# Mutating a nanobody against an ABM domain-containing protein

The target is an ABM domain-containing protein: MIVRTWMAYAKPDNARAYRDHLTAHVIPKLQKLHGFEGLELCSAQRGDLVELLVISRWESMDAVKAFAGPKPERAVVEPGAQAVLEEFDDVVFHYEVALDAPGA

The starting nanobody, numbered sequentially like the target, is: EVQLVESGGGLVQAGGSLRLSCAASGSLSSGGSTRWYRQAPGKQRELVASIRYKGRTMYVDSVKGRFTISRDNAENTLYLQMNSLKPEDTAVYYCWDRSLLYGGKEYWGQGTQVTVSS

Folding the sequences together gives this model.
Amino acid sequence: MIVRTWMAYAKPDNARAYRDHLTAHVIPKLQKLHGFEGLELCSAQRGDLVELLVISRWESMDAVKAFAGPKPERAVVEPGAQAVLEEFDDVVFHYEVALDAPGA
Amino acid sequence: EVQLVESGGGLVQAGGSLRLSCAASGSLSSGGSTRWYRQAPGKQRELVASIRYKGRTMYVDSVKGRFTISRDNAENTLYLQMNSLKPEDTAVYYCWDRSLLYGGKEYWGQGTQVTVSS
């Protein structure tokens, strides 16, 4: 299990537009990929901007590379996403899940 | 190992101007954005402005029209011209860049204090 994390920034009104873009255009494509396990979009207000943390889960790094290409540490940012983001990270971080403890 | 050093902070009256500089010991990023953040006492660090290698800029609404970000690629220096300063701009200002090396390490300056008196 691989966790892939990416950070971006949007104006408050555009944070909703970004969620809509993910729902309409990105998530359906990801759900068709073998090895895609899920996605969470997290947000926090940071001054004038909403900080957006995208967390995706993948079966393996091979699955990630099938989506992101041979340089998986590079962000995959569709034009629709770029249109509603004030700023975004060009680098993505990957973590192997070392412990997955369920809630009570 | 890249070092970022901010300068140009100080005490200024409201309506005044300051120019912040951030000198890098190596090349500023050509693959992403280079940024100014600020942190006021008791608040979390927030993004203020960014500039990309091709010169595209972004400003948060609270500083738009008053602040200008620029970079000098030959001198590896990032600038923030701050005009029409307000007491709300009082903060420690940090420059930020990310290594082009594999792994994408962040580099932060030590910060420069900007204090705007009413």

Every structure and change in binding described here is a computed prediction, not a measurement.

## R to A at position 98

In the binder's CDR3, R98 forms a salt bridge with target D89 and rests against V91 and F93. Which way does alanine shift affinity?

Upward, by prediction, and the mutation is carried forward. A98 keeps only the V91 contact, while binder L100 settles against target E73 and R74. A few polar contacts elsewhere disappear, including the salt bridge from binder D61 to target K11. A smaller residue may let the loop sit well enough to outweigh these losses.

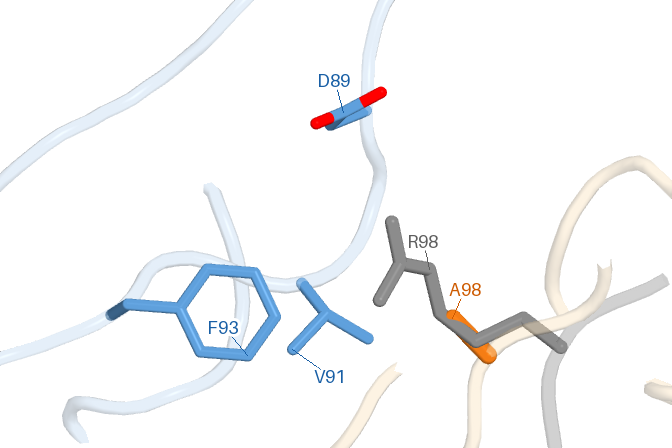
R to A at position 98, with the old side chain gray, the new one orange, and target D89, V91 and F93 blue. These views use one predicted model apiece and draw its polar contacts as dashes; the discussion ignores those that don't recur across predictions.

## A to G at position 98

Binder A98 touches target V91 with a side chain that glycine lacks. Is the glycine variant at least as good as the best design so far?

No, it is predicted to fall far short. G98 has no lasting target contact, and the binder shifts position. The methyl group probably supplies useful packing, and glycine may also loosen the loop.

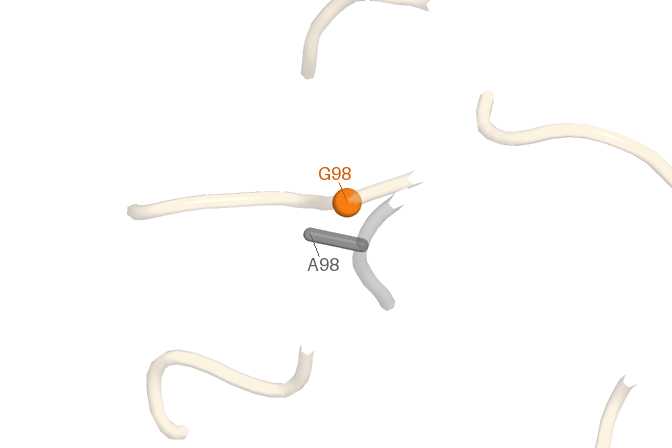
A to G at position 98, with the old binder overlaid on the new pose.

## R to D at position 35

R35, in CDR1, lies along target E87, forms salt bridges with E87 and D89, and hydrogen-bonds to the F88 backbone. How does aspartate fare here?

Far worse in the prediction, with no reliable placement on the target. The likely cause is a negative charge facing two target carboxylates.

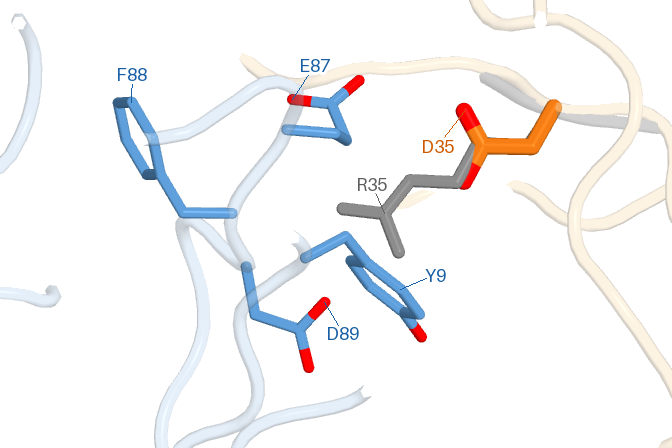
R to D at position 35, overlaid on the earlier pose, with target Y9, E87, F88 and D89.

## W to H at position 96

W96, at the base of CDR3, only grazes target D89. In which direction does histidine move affinity?

Predicted affinity drops sharply. H96 makes no consistent target contact, but losing so faint a touch hardly explains the drop. Tryptophan may support the nanobody's own structure.

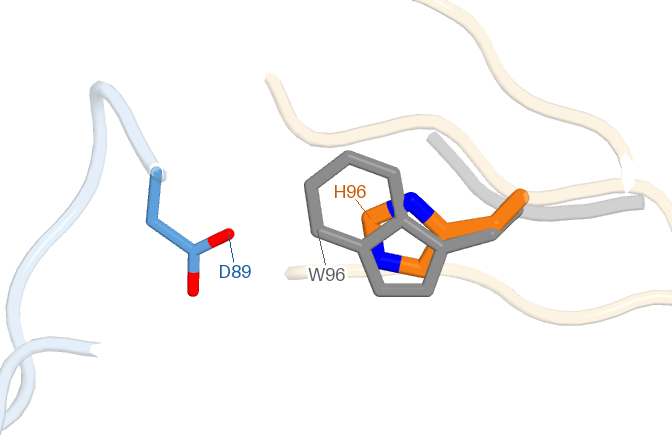
W to H at position 96, with target D89.

## S to Y at position 50

S50, in CDR2, hydrogen-bonds to target E87. Tyrosine also carries a hydroxyl, but can it match the best design so far?

No, its expected binding is much weaker, and no dependable complex emerges. The ring is probably too large for the space beside target E87.

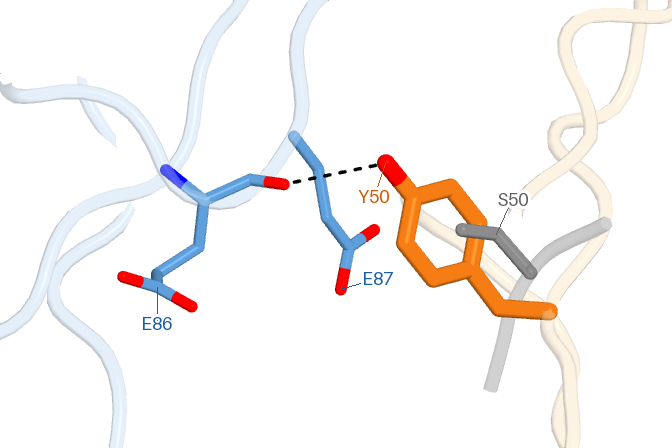
S to Y at position 50, with target E86 and E87.

## S to W at position 99

S99, in CDR3, brushes target V91. How does a tryptophan variant compare with the best design so far?

It is predicted to fare worse. W99 still only brushes V91, although binder R52 regains a hydrogen bond to the target's F88 backbone. The contacts leave the decline unexplained.

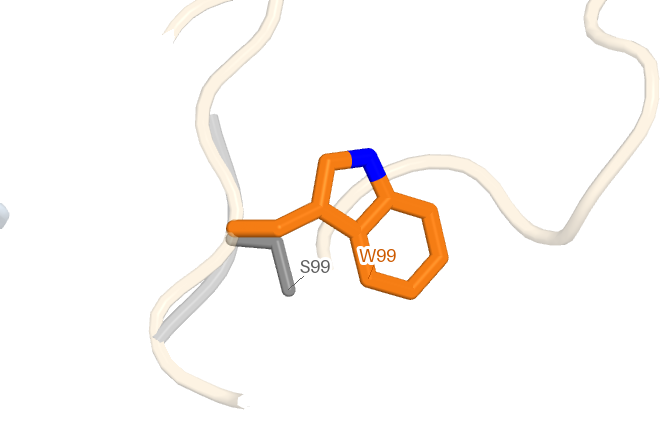
S to W at position 99 of the binder.

## S to D at position 50

Aspartate replaces the binder hydroxyl that hydrogen-bonds to target E87. Does affinity rise, fall or hold?

It falls steeply in the prediction, and the binder's placement becomes uncertain. Charged aspartate cannot donate that hydrogen bond and probably repels the glutamate.

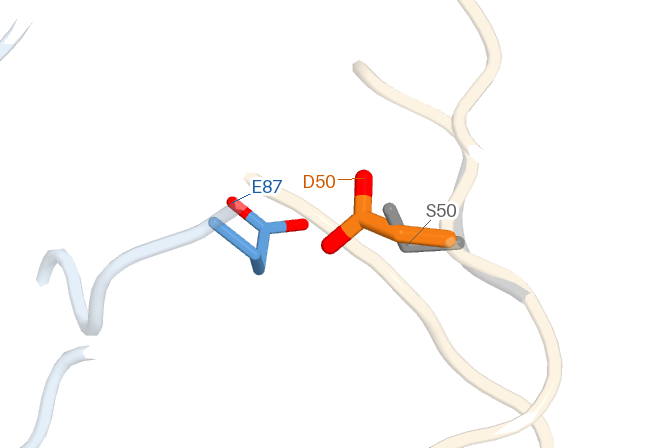
S to D at position 50, overlaid on the earlier pose, with target E87.

## G to E at position 31

G31, in CDR1, makes marginal contact with target D90. Does glutamate clear the bar set by the best design so far?

Yes, it is predicted to surpass it, and E31 is carried forward alongside A98. The new side chain forms a salt bridge with target R74. The gain probably comes from reaching this positive charge while leaving the other contacts intact.

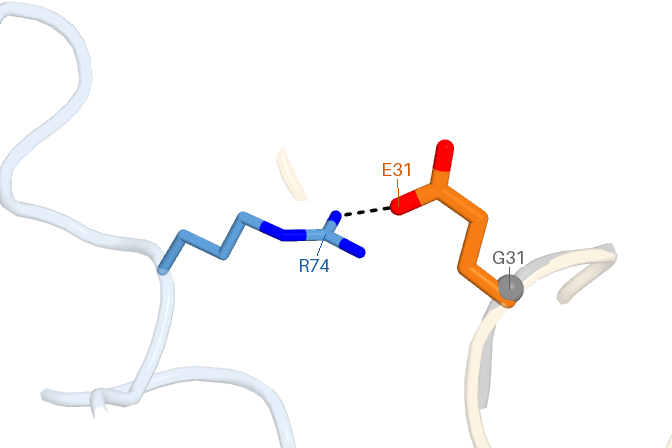
G to E at position 31, with target R74.

## G to L at position 104

G104, in CDR3, skims target E73, V91 and F93. How does leucine fare in its place?

Its modelled binding is worse. L104 leans on target E73, a charged partner that may offer a hydrophobic side chain little. The loop may also need glycine's backbone freedom.

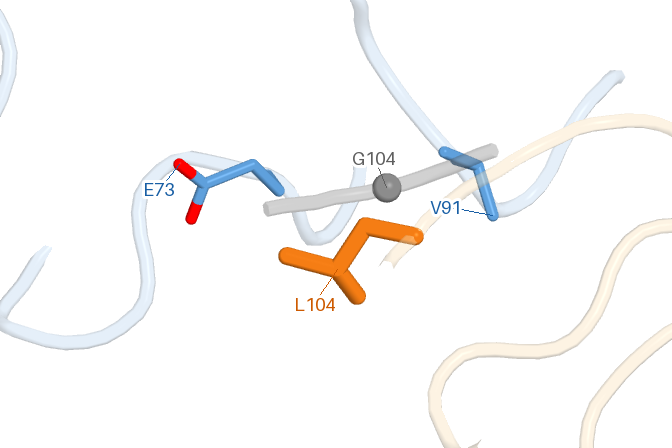
G to L at position 104, with target E73 and V91.

## S to R at position 33

S33, in CDR1, hydrogen-bonds to target E87. Which way does a positively charged arginine push affinity?

Far downward, as computed. R33 forms salt bridges with target E87 and D90, lies against E87 and F88, and bonds to the F88 backbone. However, binder R52 loses its bridges to the same two acids, and binder Y37 loses its packing against target Y9. The arginine seems to displace an existing partner, so its new contacts come at a cost.

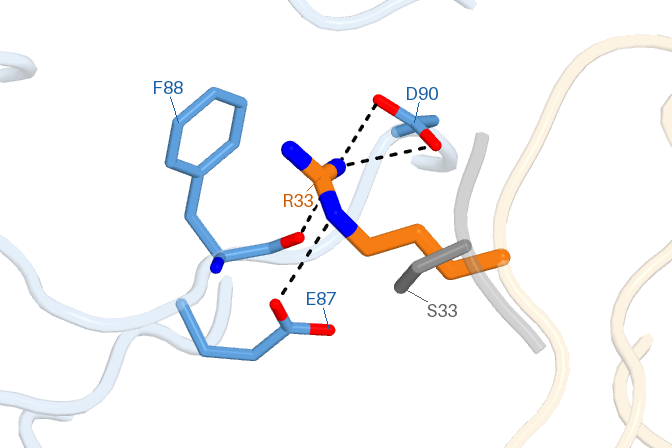
S to R at position 33, with target E87, F88 and D90.

## L to R at position 100

L100, in CDR3, nestles against target E73, R74 and V91. Does arginine do at least as well?

No, it is predicted to fall well short. R100 still meets target E73 and R74 but loses V91 and brings its positive charge close to R74. Repulsion and lost hydrophobic contact probably both contribute.

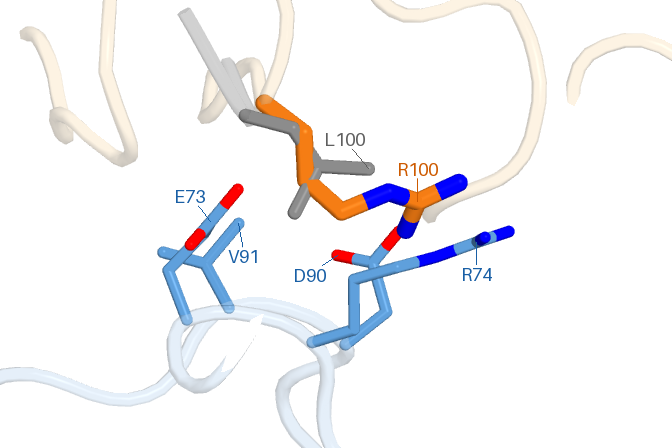
L to R at position 100, with target E73, R74, D90 and V91.

## E to L at position 31

Binder E31 forms a salt bridge with target R74. How does leucine, similar in size but uncharged, compare?

It is expected to fare much worse. L31 scarcely reaches target R74 and D90, and packing is lost between binder Y37 and target Y9 and between binder E46 and target G47. This suggests that glutamate helps through its charge more than its bulk.

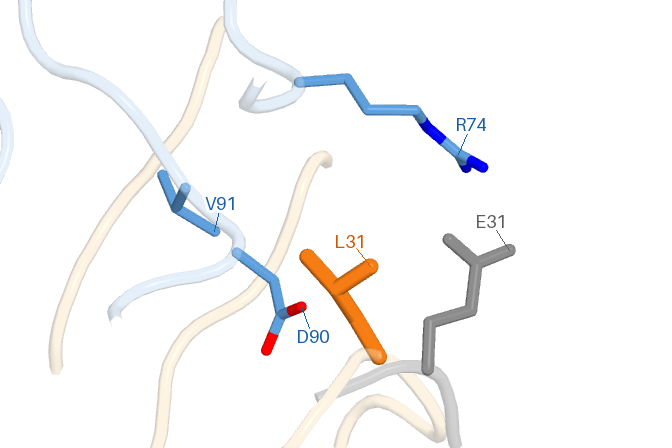
E to L at position 31, with target R74, D90 and V91.

## G to H at position 103

G103, in CDR3, lightly touches target E73 and V92. Where does histidine take affinity?

Downward, according to the prediction. H103 finds no stable partner on the target. Binder L101 gains contact with target D89, V91 and F93, while binder A98 loses target V91 and binder L100 loses target E73. The loop appears to rearrange into a less favorable shape.

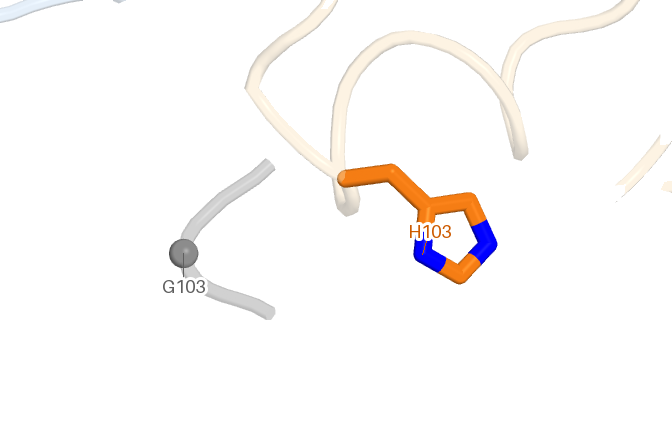
G to H at position 103, with the old binder overlaid on the new pose.

## R to V at position 35

Binder R35 engages target E87, D89 and the F88 backbone. Can neutral valine keep the variant level with the best design so far?

No, predicted binding is far weaker, with no trustworthy bound arrangement. Since valine and aspartate both fare badly, losing arginine's reach and positive charge seems damaging even without added repulsion.

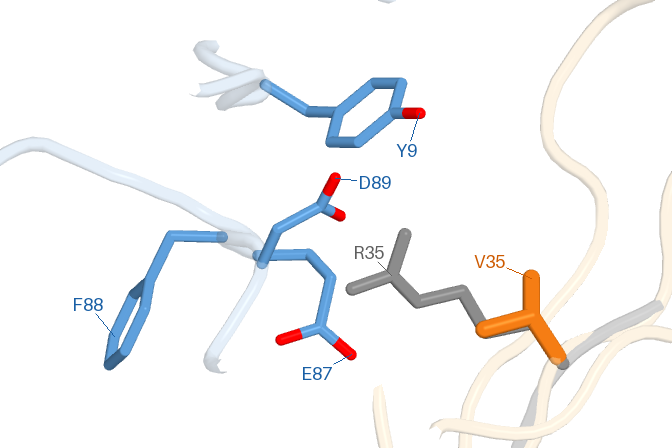
R to V at position 35, overlaid on the earlier pose, with target Y9, E87, F88 and D89.

## R to Y at position 52

R52, in CDR2, forms salt bridges with target E87 and D90. How does the tyrosine variant fare?

Far worse, as modelled. Y52 makes only glancing contact with target D90. Binder D61 regains its bridge to target K11, but that apparently cannot replace a positive charge between the two acids.

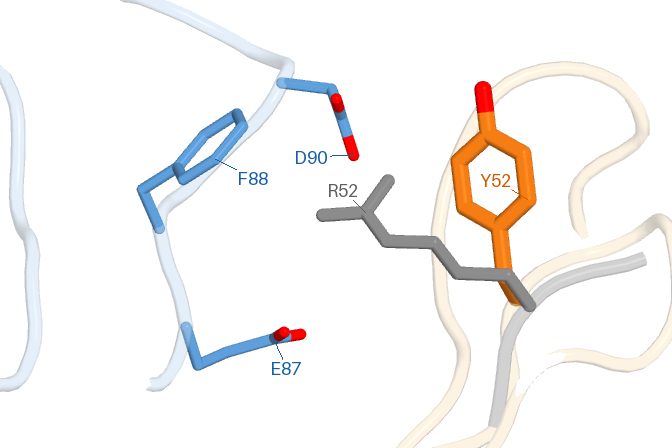
R to Y at position 52, with target E87, F88 and D90.

## G to Y at position 104

Binder G104 sits just within reach of target E73, V91 and F93. Does tyrosine move affinity up, down or not at all?

Predicted affinity goes down. Y104 lies against target E73, while binder L100 loses its contact with that residue. As with leucine, a large side chain may disturb a loop that is better served by glycine.

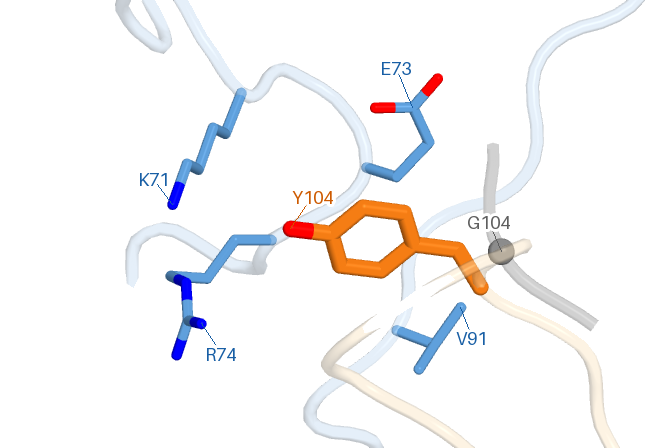
G to Y at position 104, with target K71, E73, R74 and V91.

## S to Y at position 33

Binder S33 offers its hydroxyl to target E87. With that hydroxyl on a tyrosine ring, does the variant measure up to the best design so far?

No, it is predicted to miss by a wide margin. Y33 contacts target D89 and D90, hydrogen-bonding to D89 and the D90 backbone, but gives up the bond to E87. Binder Y37 also loses its packing against target Y9. Like arginine, tyrosine is probably too long for this position.

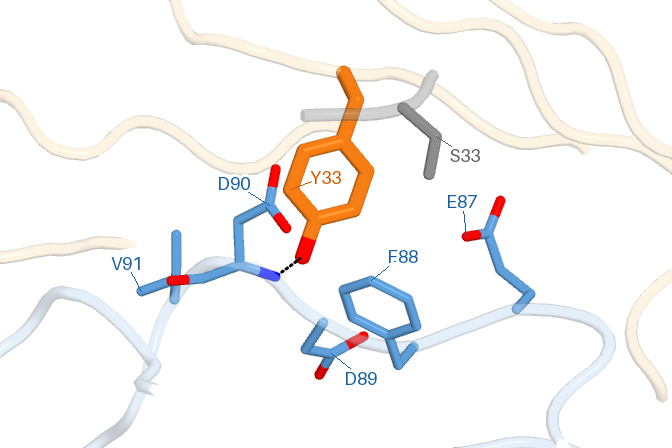
S to Y at position 33, with target E87, F88, D89, D90 and V91.

## S to N at position 50

Binder S50 hydrogen-bonds to target E87, and asparagine is a somewhat larger neutral donor. How does this mutation fare?

Its computed binding is far worse. N50 keeps the hydrogen bond and presses against E87, but binder R35, Y37 and M58 lose their packing against target E87, Y9 and E86, respectively. All the replacements at this position are larger than serine, which suggests there is very little spare room.

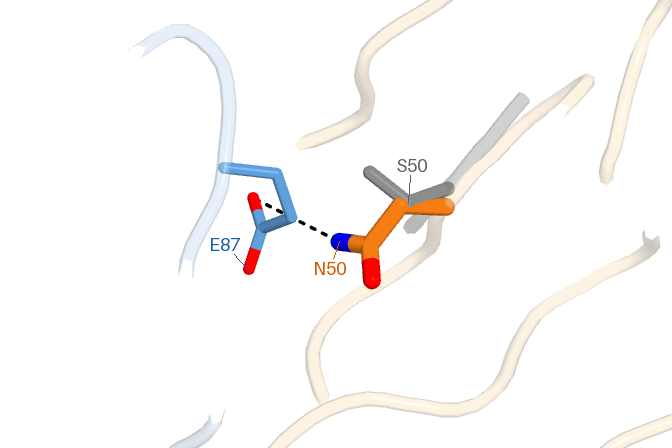
S to N at position 50, with target E87.

## The resulting design and what the target favors

The best design overall combines R to A at position 98 with G to E at position 31: EVQLVESGGGLVQAGGSLRLSCAASGSLSSEGSTRWYRQAPGKQRELVASIRYKGRTMYVDSVKGRFTISRDNAENTLYLQMNSLKPEDTAVYYCWDASLLYGGKEYWGQGTQVTVSS

It is predicted to bind far better than the starting nanobody, and its interface is modelled with confidence.

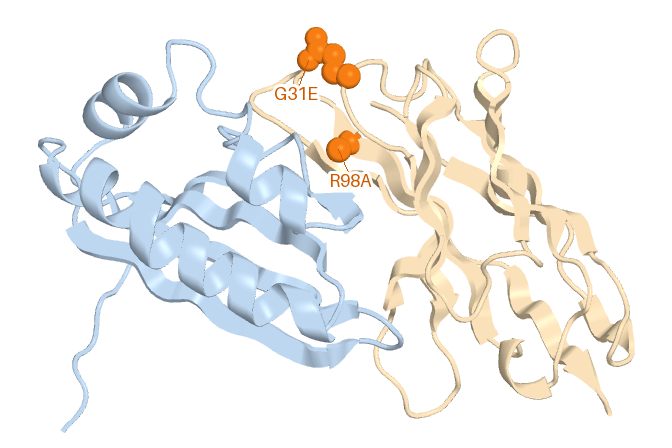
The whole final complex, with the target pale blue, the binder pale orange, and the side chains that differ from the start as orange spheres.

The predictions favor a binder that meets the target's acidic E87, D89 and D90 with arginines at positions 35 and 52 and small hydrogen-bond donors, the serines, at 33 and 50. Replacing either arginine or enlarging either serine is heavily penalized, even when the new residue makes contacts of its own. At binder position 31, an acidic side chain is preferred, apparently because it reaches target R74.

In CDR3, the predictions favor alanine at 98 against target V91 and leucine at 100 against target E73, R74 and V91. They also favor keeping binder W96 and avoiding bulk at 99, 103 and 104. The framework adds contacts, including Y37 and L47 with target Y9, and V60 and S62 with target D48, though no variant tests these positions directly.

The changes to avoid, as predicted, are those that crowd the residues around target E87, put negative charge beside it, or put positive charge beside target R74.